# Shaping a minibinder for UPF0225 protein EJ913_12665

The site on the bacterial UPF0225 protein EJ913_12665 poses a mixed chemical problem. Aromatic rings and methionines lie near acidic side chains and polar loops, so a binder must cover greasy surface while accommodating groups that normally face water. All structures and binding effects here are model predictions, and experiments might show otherwise.

Target sequence: MPATAECPCRSGKTLEACCGPYLAGLPAPTAEALMRSRYSAFSTGDIDYLRETLLPSTRDDFNREEVEAWAKNSTWTGLEIRGTEAGQPGDSEGVVEFVARFSMNGKPMTHHETSRFAHQDGRWYYVDGTLGARPRSGPKTGRNEPCPCGSGKKYKKCHGASV

Starting minibinder, 85 residues: QPKPQYPPFHGKFSRKLREKIKEKLKNLTPEIVEELQRYYSDKTLIIILMVIISEYEKKGVENLSPEEKIIYENAKKFFNYLISQ

The two are predicted to dock like this:
Amino acid sequence: MPATAECPCRSGKTLEACCGPYLAGLPAPTAEALMRSRYSAFSTGDIDYLRETLLPSTRDDFNREEVEAWAKNSTWTGLEIRGTEAGQPGDSEGVVEFVARFSMNGKPMTHHETSRFAHQDGRWYYVDGTLGARPRSGPKTGRNEPCPCGSGKKYKKCHGASV
Amino acid sequence: QPKPQYPPFHGKFSRKLREKIKEKLKNLTPEIVEELQRYYSDKTLIIILMVIISEYEKKGVENLSPEEKIIYENAKKFFNYLISQ
Repeated sequence: MPATAECPCRSGKTLEACCGPYLAGLPAPTAEALMRSRYSAFSTGDIDYLRETLLPSTRDDFNREEVEAWAKNSTWTGLEIRGTEAGQPGDSEGVVEFVARFSMNGKPMTHHETSRFAHQDGRWYYVDGTLGARPRSGPKTGRNEPCPCGSGKKYKKCHGASV
Repeated sequence: QPKPQYPPFHGKFSRKLREKIKEKLKNLTPEIVEELQRYYSDKTLIIILMVIISEYEKKGVENLSPEEKIIYENAKKFFNYLISQ
């Protein structure tokens, strides 16, 4: 992808001015910048970057082939950062809520996640995530979407059953 | 304790969930399809089926056991059904 192309993360900047330096090895300065660079890596199939930006202590269940299958069999069509908590220069932790849009065989899908990040040894790393929004006023999970608890069940079949 | 679920965007996957789905695919009936759709979102099922298909295609279809061939063909049928909805 040319350095002057628009960044895959949809920041409105060029790749060179946005995710490019981080994909090339420079430390991301914030949790959000790391998240955007991981999205860009998903969209371009950079599986090494996805593994290397996981917190080292959490890499034991990373499955390259499965991650590659999801990344490369999808067309990645959008990213929206819904909000952040901390994750700035000088912080040790950060939270990023985002919606990633993709499609498989023309079927559009969304992935809504609130992800935790940690700053360690001069670098931001992805730690884990939960499906759905950060805590705030009102529910945001649709009835047929995956439950935010991470069960893999539809919201209406899990925590949404009593609403 | 929450069971591992497929997939958070972070690339951490549950091998146990993948193997559970493979087991159900050995004898894919309308009742099994309804059961799986009752407990899992279509997104979850689509992604895990695509991963299973990719795993077997990487192994080489000619190298699959008879049971693996059944799972593979049923994974493709279920995937195509879900995509078409």

## Glutamate in place of Ile83

Q: What does glutamate do at position 83, in the binder's fourth helix?

A: It is predicted to diminish binding greatly. Ile83 rests against target Met104 and Lys107, whereas the mutant cannot be placed reliably. A charge probably suits this nonpolar contact poorly.

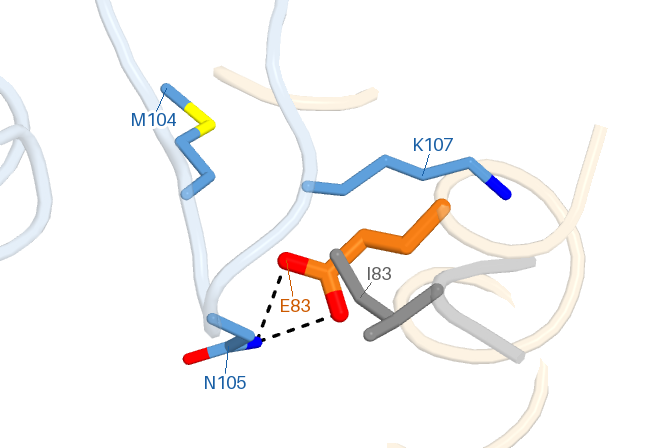
Glutamate (orange) in place of binder Ile83 (gray), with target Met104, Asn105 and Lys107 in blue. Dashes in these pictures mark polar contacts in a single prediction; the description keeps to bonds found in a majority of the models.

## Threonine in place of Ser41

Q: How does threonine fare at binder loop position 41?

A: Predicted binding is essentially unchanged, and serine stays. The contact with target Pro146 disappears, as do those of binder Arg38 and Tyr40, suggesting that this patch contributes little.

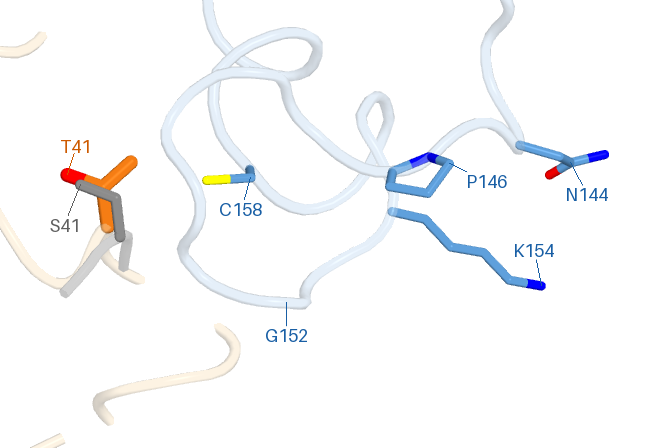
Threonine in place of Ser41, with target Pro146, Gly152 and Lys154.

## Serine in place of Phe13

Q: What follows when binder loop position 13 becomes serine?

A: The mutant scores far above the start and becomes the best design so far. Phenylalanine lay against target Glu66 and Trp70; serine instead makes a backbone-to-backbone hydrogen bond with target Asp61. The binder shifts, and its His10 gains contacts with target Leu54 and Thr58. Removing the ring may let the loop settle better.

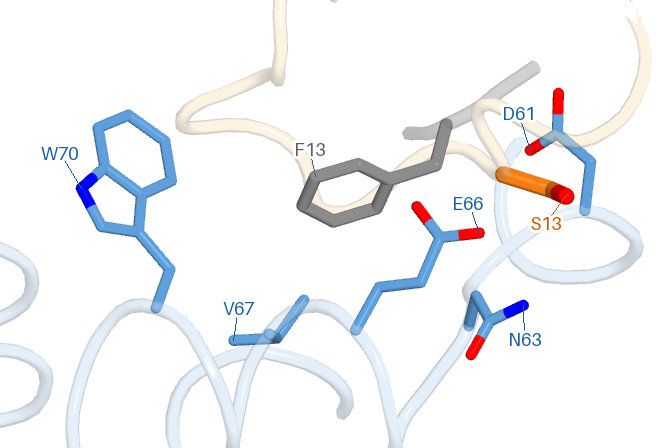
Serine in place of Phe13, with target Asp61, Asn63, Glu66 and Trp70.

## Threonine in place of Tyr6

Q: With Ser13 carried forward, what does threonine do at binder loop position 6?

A: The modelled interface deteriorates sharply. Tyrosine leaned on target His111, while threonine only grazes target Tyr126. The binder moves, its Phe9 loses a backbone hydrogen bond to target Arg38, and its His10 changes partners. The ring may help position the loop.

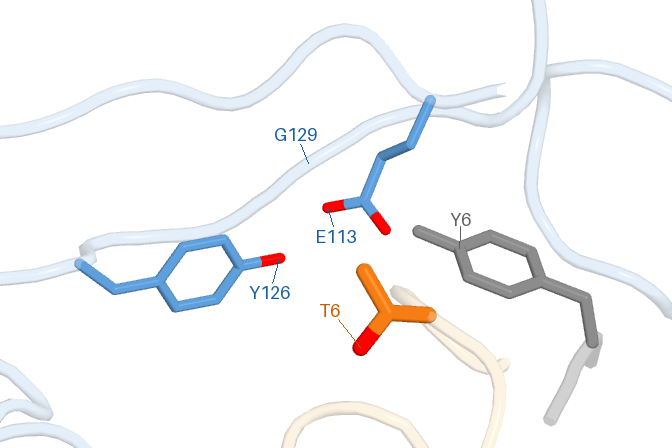
Threonine in place of Tyr6, with the old binder overlaid on the new pose and target Glu113, Tyr126 and Gly129.

## Isoleucine in place of Gly11

Q: What happens when binder loop position 11 carries isoleucine?

A: Predicted binding is greatly reduced. Isoleucine reaches target Phe62 and Val67, but glycine's backbone hydrogen bond to target Asn63 goes and the pose changes. The loop may need glycine's small size or flexibility.

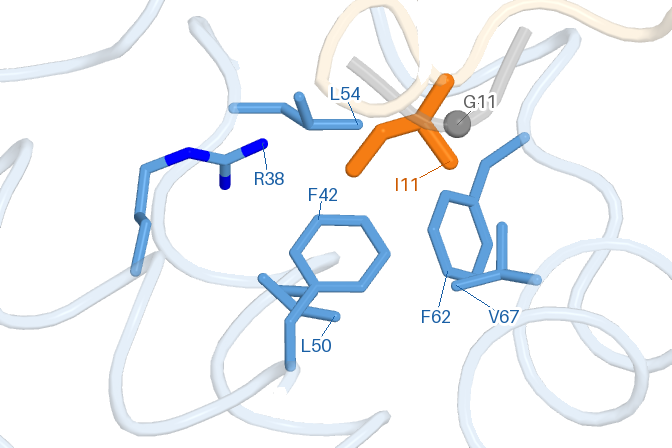
Isoleucine in place of Gly11, with target Phe42, Phe62 and Val67.

## Lysine in place of Tyr6

Q: How does lysine compare with tyrosine at binder position 6?

A: It scores below the best design so far. Lysine trades target His111 for a salt bridge to Asp61 and contacts with Thr58 and Tyr126. As with threonine, the pose moves and binder Phe9 and His10 lose contacts, which apparently outweighs these gains.

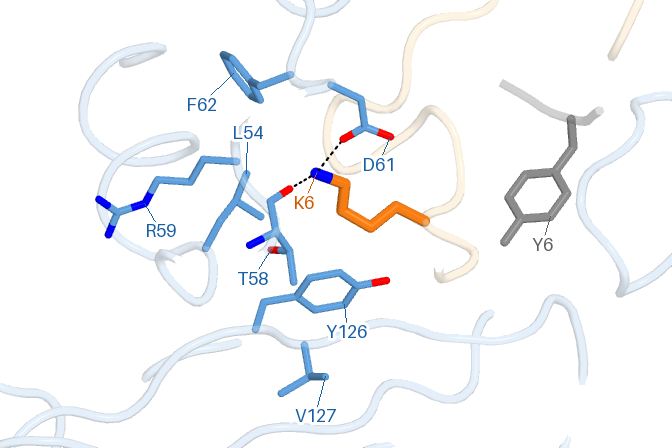
Lysine in place of Tyr6, with the old binder overlaid on the new pose and target Thr58, Asp61 and Tyr126.

## Phenylalanine in place of Val51

Q: What does phenylalanine do at position 51, in the binder's third helix?

A: It is predicted to boost binding greatly, and is kept alongside Ser13. Valine touched only target Glu66; the ring also reaches Ala69 and Trp70, plausibly covering more nonpolar surface on that helix. Binder Ser13 also gains a hydrogen bond to target Asn63.

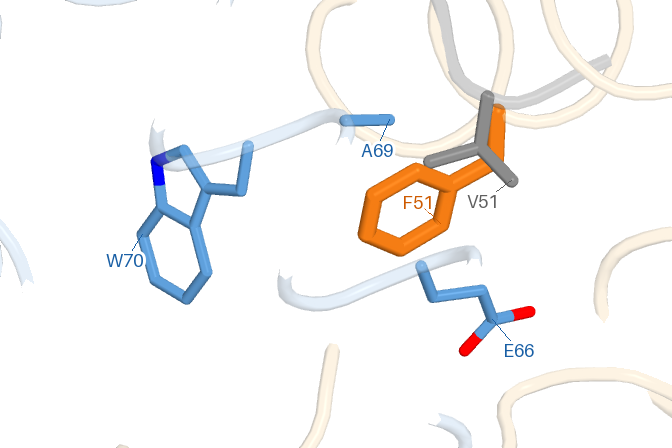
Phenylalanine in place of Val51, with target Glu66, Ala69 and Trp70.

## Phenylalanine in place of Met50

Q: How does phenylalanine fare next door, at binder position 50?

A: Predicted binding is reduced. Both side chains meet target Ala69, Asn73 and Met104, but only methionine reaches Trp70. Its flexible chain probably follows this surface better than a rigid ring.

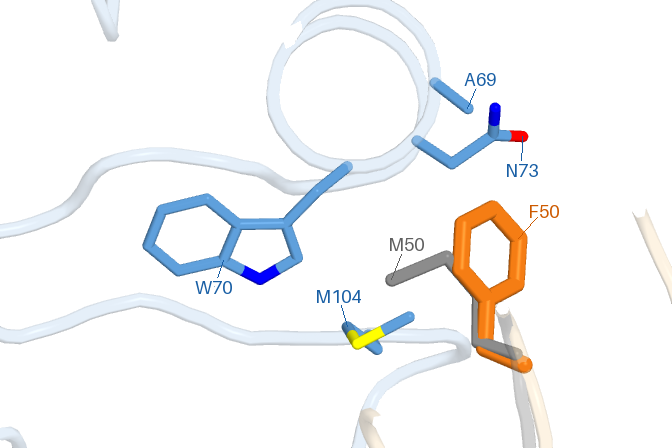
Phenylalanine in place of Met50, with target Ala69, Trp70, Asn73 and Met104.

## Phenylalanine in place of His10

Q: What comes of phenylalanine at binder loop position 10?

A: The modelled interface deteriorates. Histidine sits against target Leu54, Thr58 and Tyr126, hydrogen bonding to Thr58. Phenylalanine lies against target Phe42 and Phe98 instead. Its ring cannot form those hydrogen bonds, which may explain the loss.

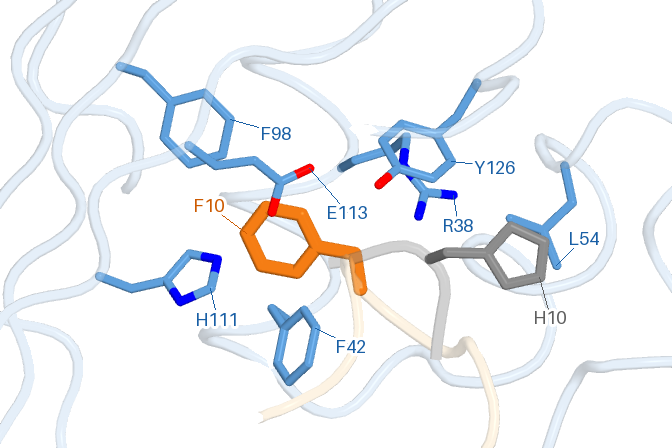
Phenylalanine in place of His10, with target Arg38, Phe42, Phe98 and Tyr126.

## Aspartate in place of Ser13

Q: What does aspartate do at binder loop position 13?

A: Predicted binding is about the same, so serine stays. Aspartate keeps the hydrogen bonds to target Asp61 and Asn63. Its charge sits near the likewise negative target Glu66, without evident net cost here.

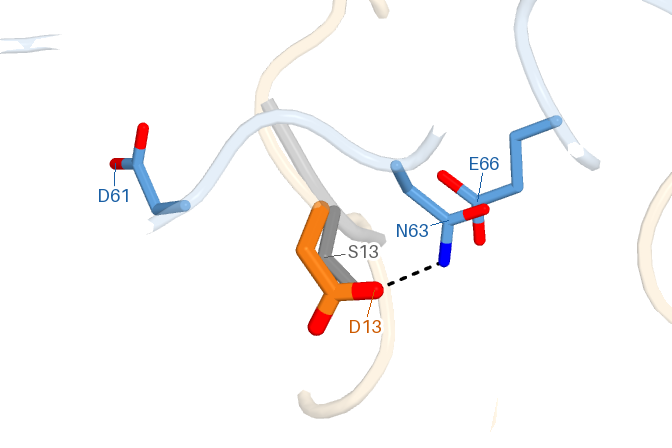
Aspartate in place of Ser13, with target Asp61, Asn63 and Glu66.

## Arginine in place of Phe51

Q: How does arginine fare at position 51 of the binder's third helix?

A: The mutant scores far below the best design so far. Arginine forms a salt bridge with target Glu66 and touches Ala69, but misses Trp70, as valine did. Covering that tryptophan seems to matter more than pairing charges here.

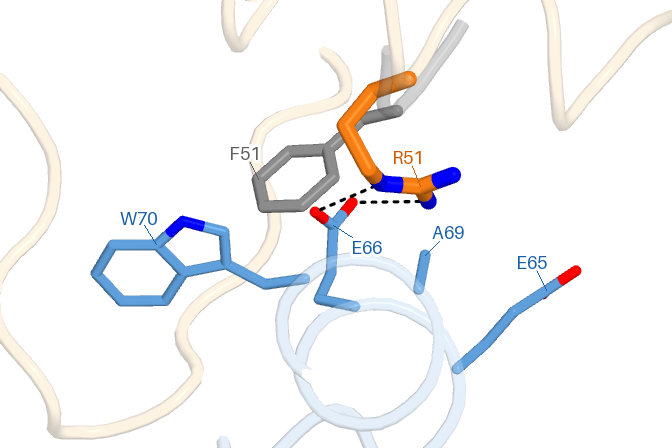
Arginine in place of Phe51, with target Glu66, Ala69 and Trp70.

## Glutamine in place of Ser13

Q: What is the effect of glutamine at binder position 13?

A: The substitution is predicted to diminish binding sharply. Glutamine merely brushes target Asp61, giving up serine's hydrogen bonds to Asp61 and Asn63, and binder His10 loses its bonds to target Thr58. Like phenylalanine, it may be too large for this loop arrangement.

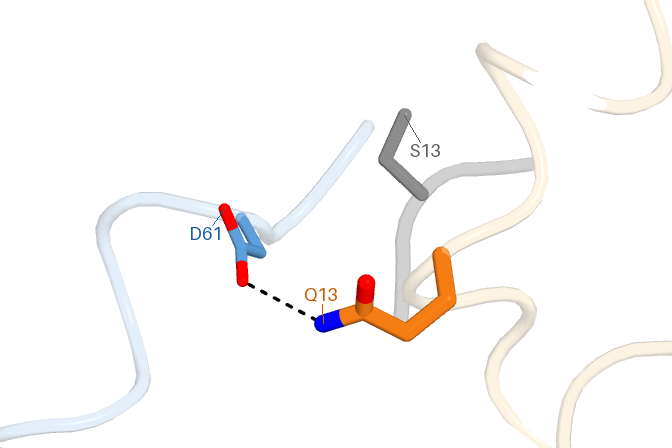
Glutamine in place of Ser13, with the old binder overlaid on the new pose and target Asp61.

## Isoleucine in place of Gly11, with Phe51 present

Q: How does isoleucine at loop position 11 fare once the binder carries Phe51?

A: Predicted binding is again reduced. Isoleucine now meets target Phe42 and Val67, but the backbone bond to Asn63 is lost, and binder His10 leaves target Thr58. Added nonpolar contact apparently cannot repay the disturbance.

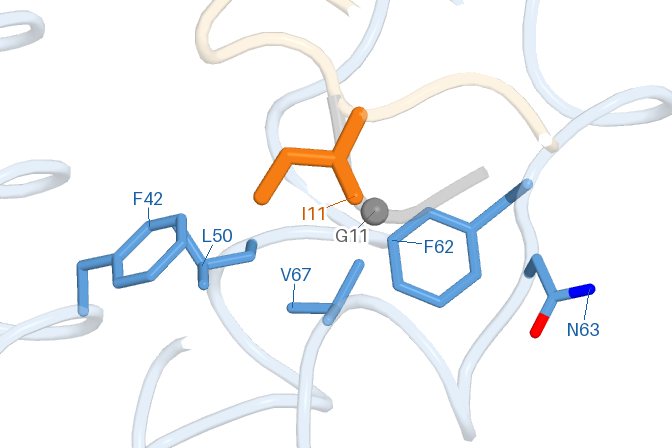
Isoleucine in place of Gly11, with target Phe42, Asn63 and Val67.

## Tyrosine in place of Arg18

Q: What does tyrosine do at position 18, in the binder's first helix?

A: The modelled interface deteriorates severely. Arginine forms a salt bridge with target Glu66, while tyrosine finds no lasting partner. Binder Gln5, Phe9 and His10 also lose contacts, so the charge pair may help anchor the loop.

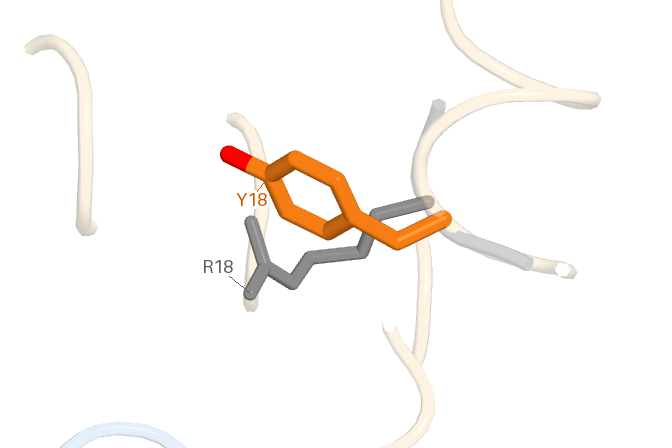
Tyrosine in place of Arg18, with the old binder overlaid on the new pose and no target residue near enough to draw.

## Threonine in place of Lys43

Q: What follows from threonine at position 43, in the binder's third helix?

A: Predicted binding is improved, and Thr43 joins Ser13 and Phe51. Threonine keeps contact with target Met109 but gives up Phe102 and hydrogen bonds to Thr110 and His111. Binder Tyr6 now packs against and hydrogen bonds to target His111, so the shorter side chain may make room for it.

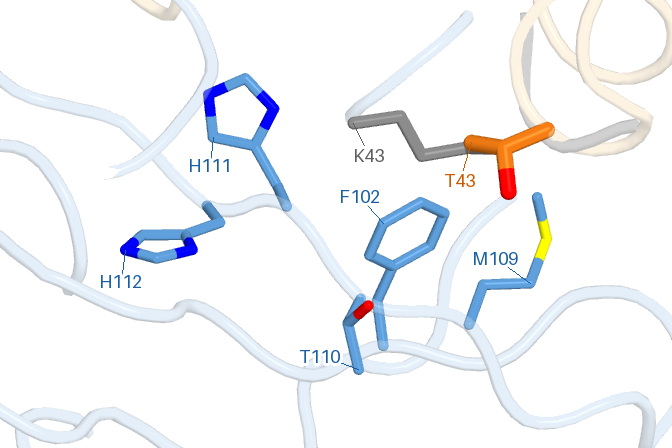
Threonine in place of Lys43, with target Phe102, Met109, Thr110 and His111.

## Aspartate in place of Ser13, with Thr43 present

Q: How does aspartate at loop position 13 fare once the binder carries Thr43?

A: It scores below the best design so far. Aspartate keeps serine's contacts, adds a hydrogen bond to target Asn63 and again approaches target Glu66. Repulsion alone is an unlikely cause, since the charge was tolerated earlier. This time binder Tyr6 also leaves target Trp70 and His111, perhaps undoing the benefit of Thr43.

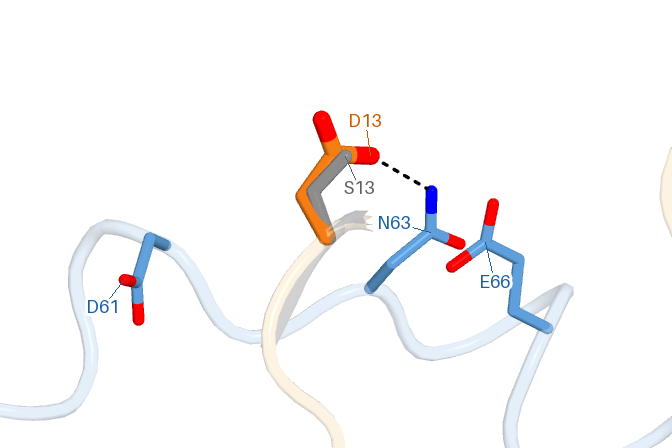
Aspartate in place of Ser13, with the old binder overlaid on the new pose and target Asp61, Asn63 and Glu66.

## Leucine in place of Pro8

Q: What does leucine do at binder loop position 8?

A: It is predicted to diminish binding. Proline touches target Gly129, and leucine adds Glu113, Thr130 and Leu131, yet binder Tyr6 loses target Trp70 and His111. Proline's rigidity may keep that tyrosine in position.

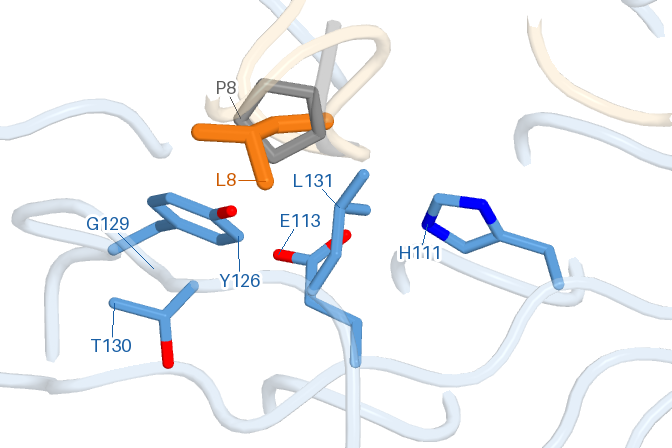
Leucine in place of Pro8, with target Glu113, Gly129, Thr130 and Leu131.

## What this target wants from a binder

The best design overall has serine in place of Phe13, threonine in place of Lys43 and phenylalanine in place of Val51. It scores far above the start, and its interface is predicted with confidence.

Final sequence: QPKPQYPPFHGKSSRKLREKIKEKLKNLTPEIVEELQRYYSDTTLIIILMFIISEYEKKGVENLSPEEKIIYENAKKFFNYLISQ

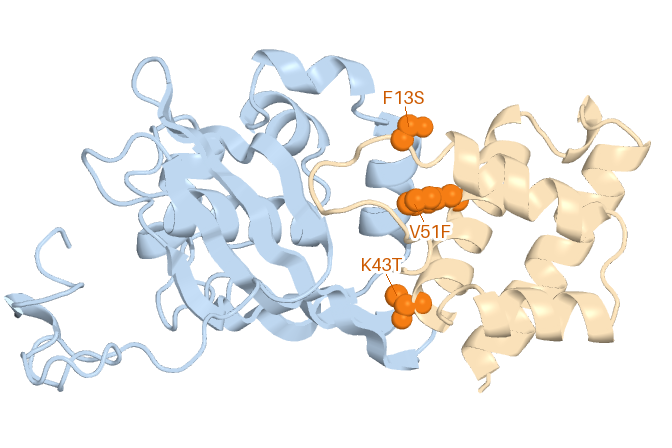
The whole final complex, with the target pale blue, the binder pale orange and side chains that differ from the start as orange spheres.

The predictions favor a closely fitted binder loop. Its Phe9, never varied, sits among target Met35, Tyr39, Phe42, Trp76 and Phe98. Around it, the binder does best with tyrosine at 6, proline at 8, a hydrogen-bonding histidine at 10, glycine at 11 and a small, neutral serine at 13.

On the binder's helices, they favor arginine at 18 to pair with target Glu66 and a short threonine at 43. A flexible methionine at 50 and an aromatic ring at 51 cover target Trp70, while nonpolar isoleucine at 83 meets target Met104.

They argue against bulk at binder positions 11 and 13, against trading nonpolar packing for charge at 51 or 83, and against substitutions that gain local contacts by disrupting the loop's hydrogen bonds.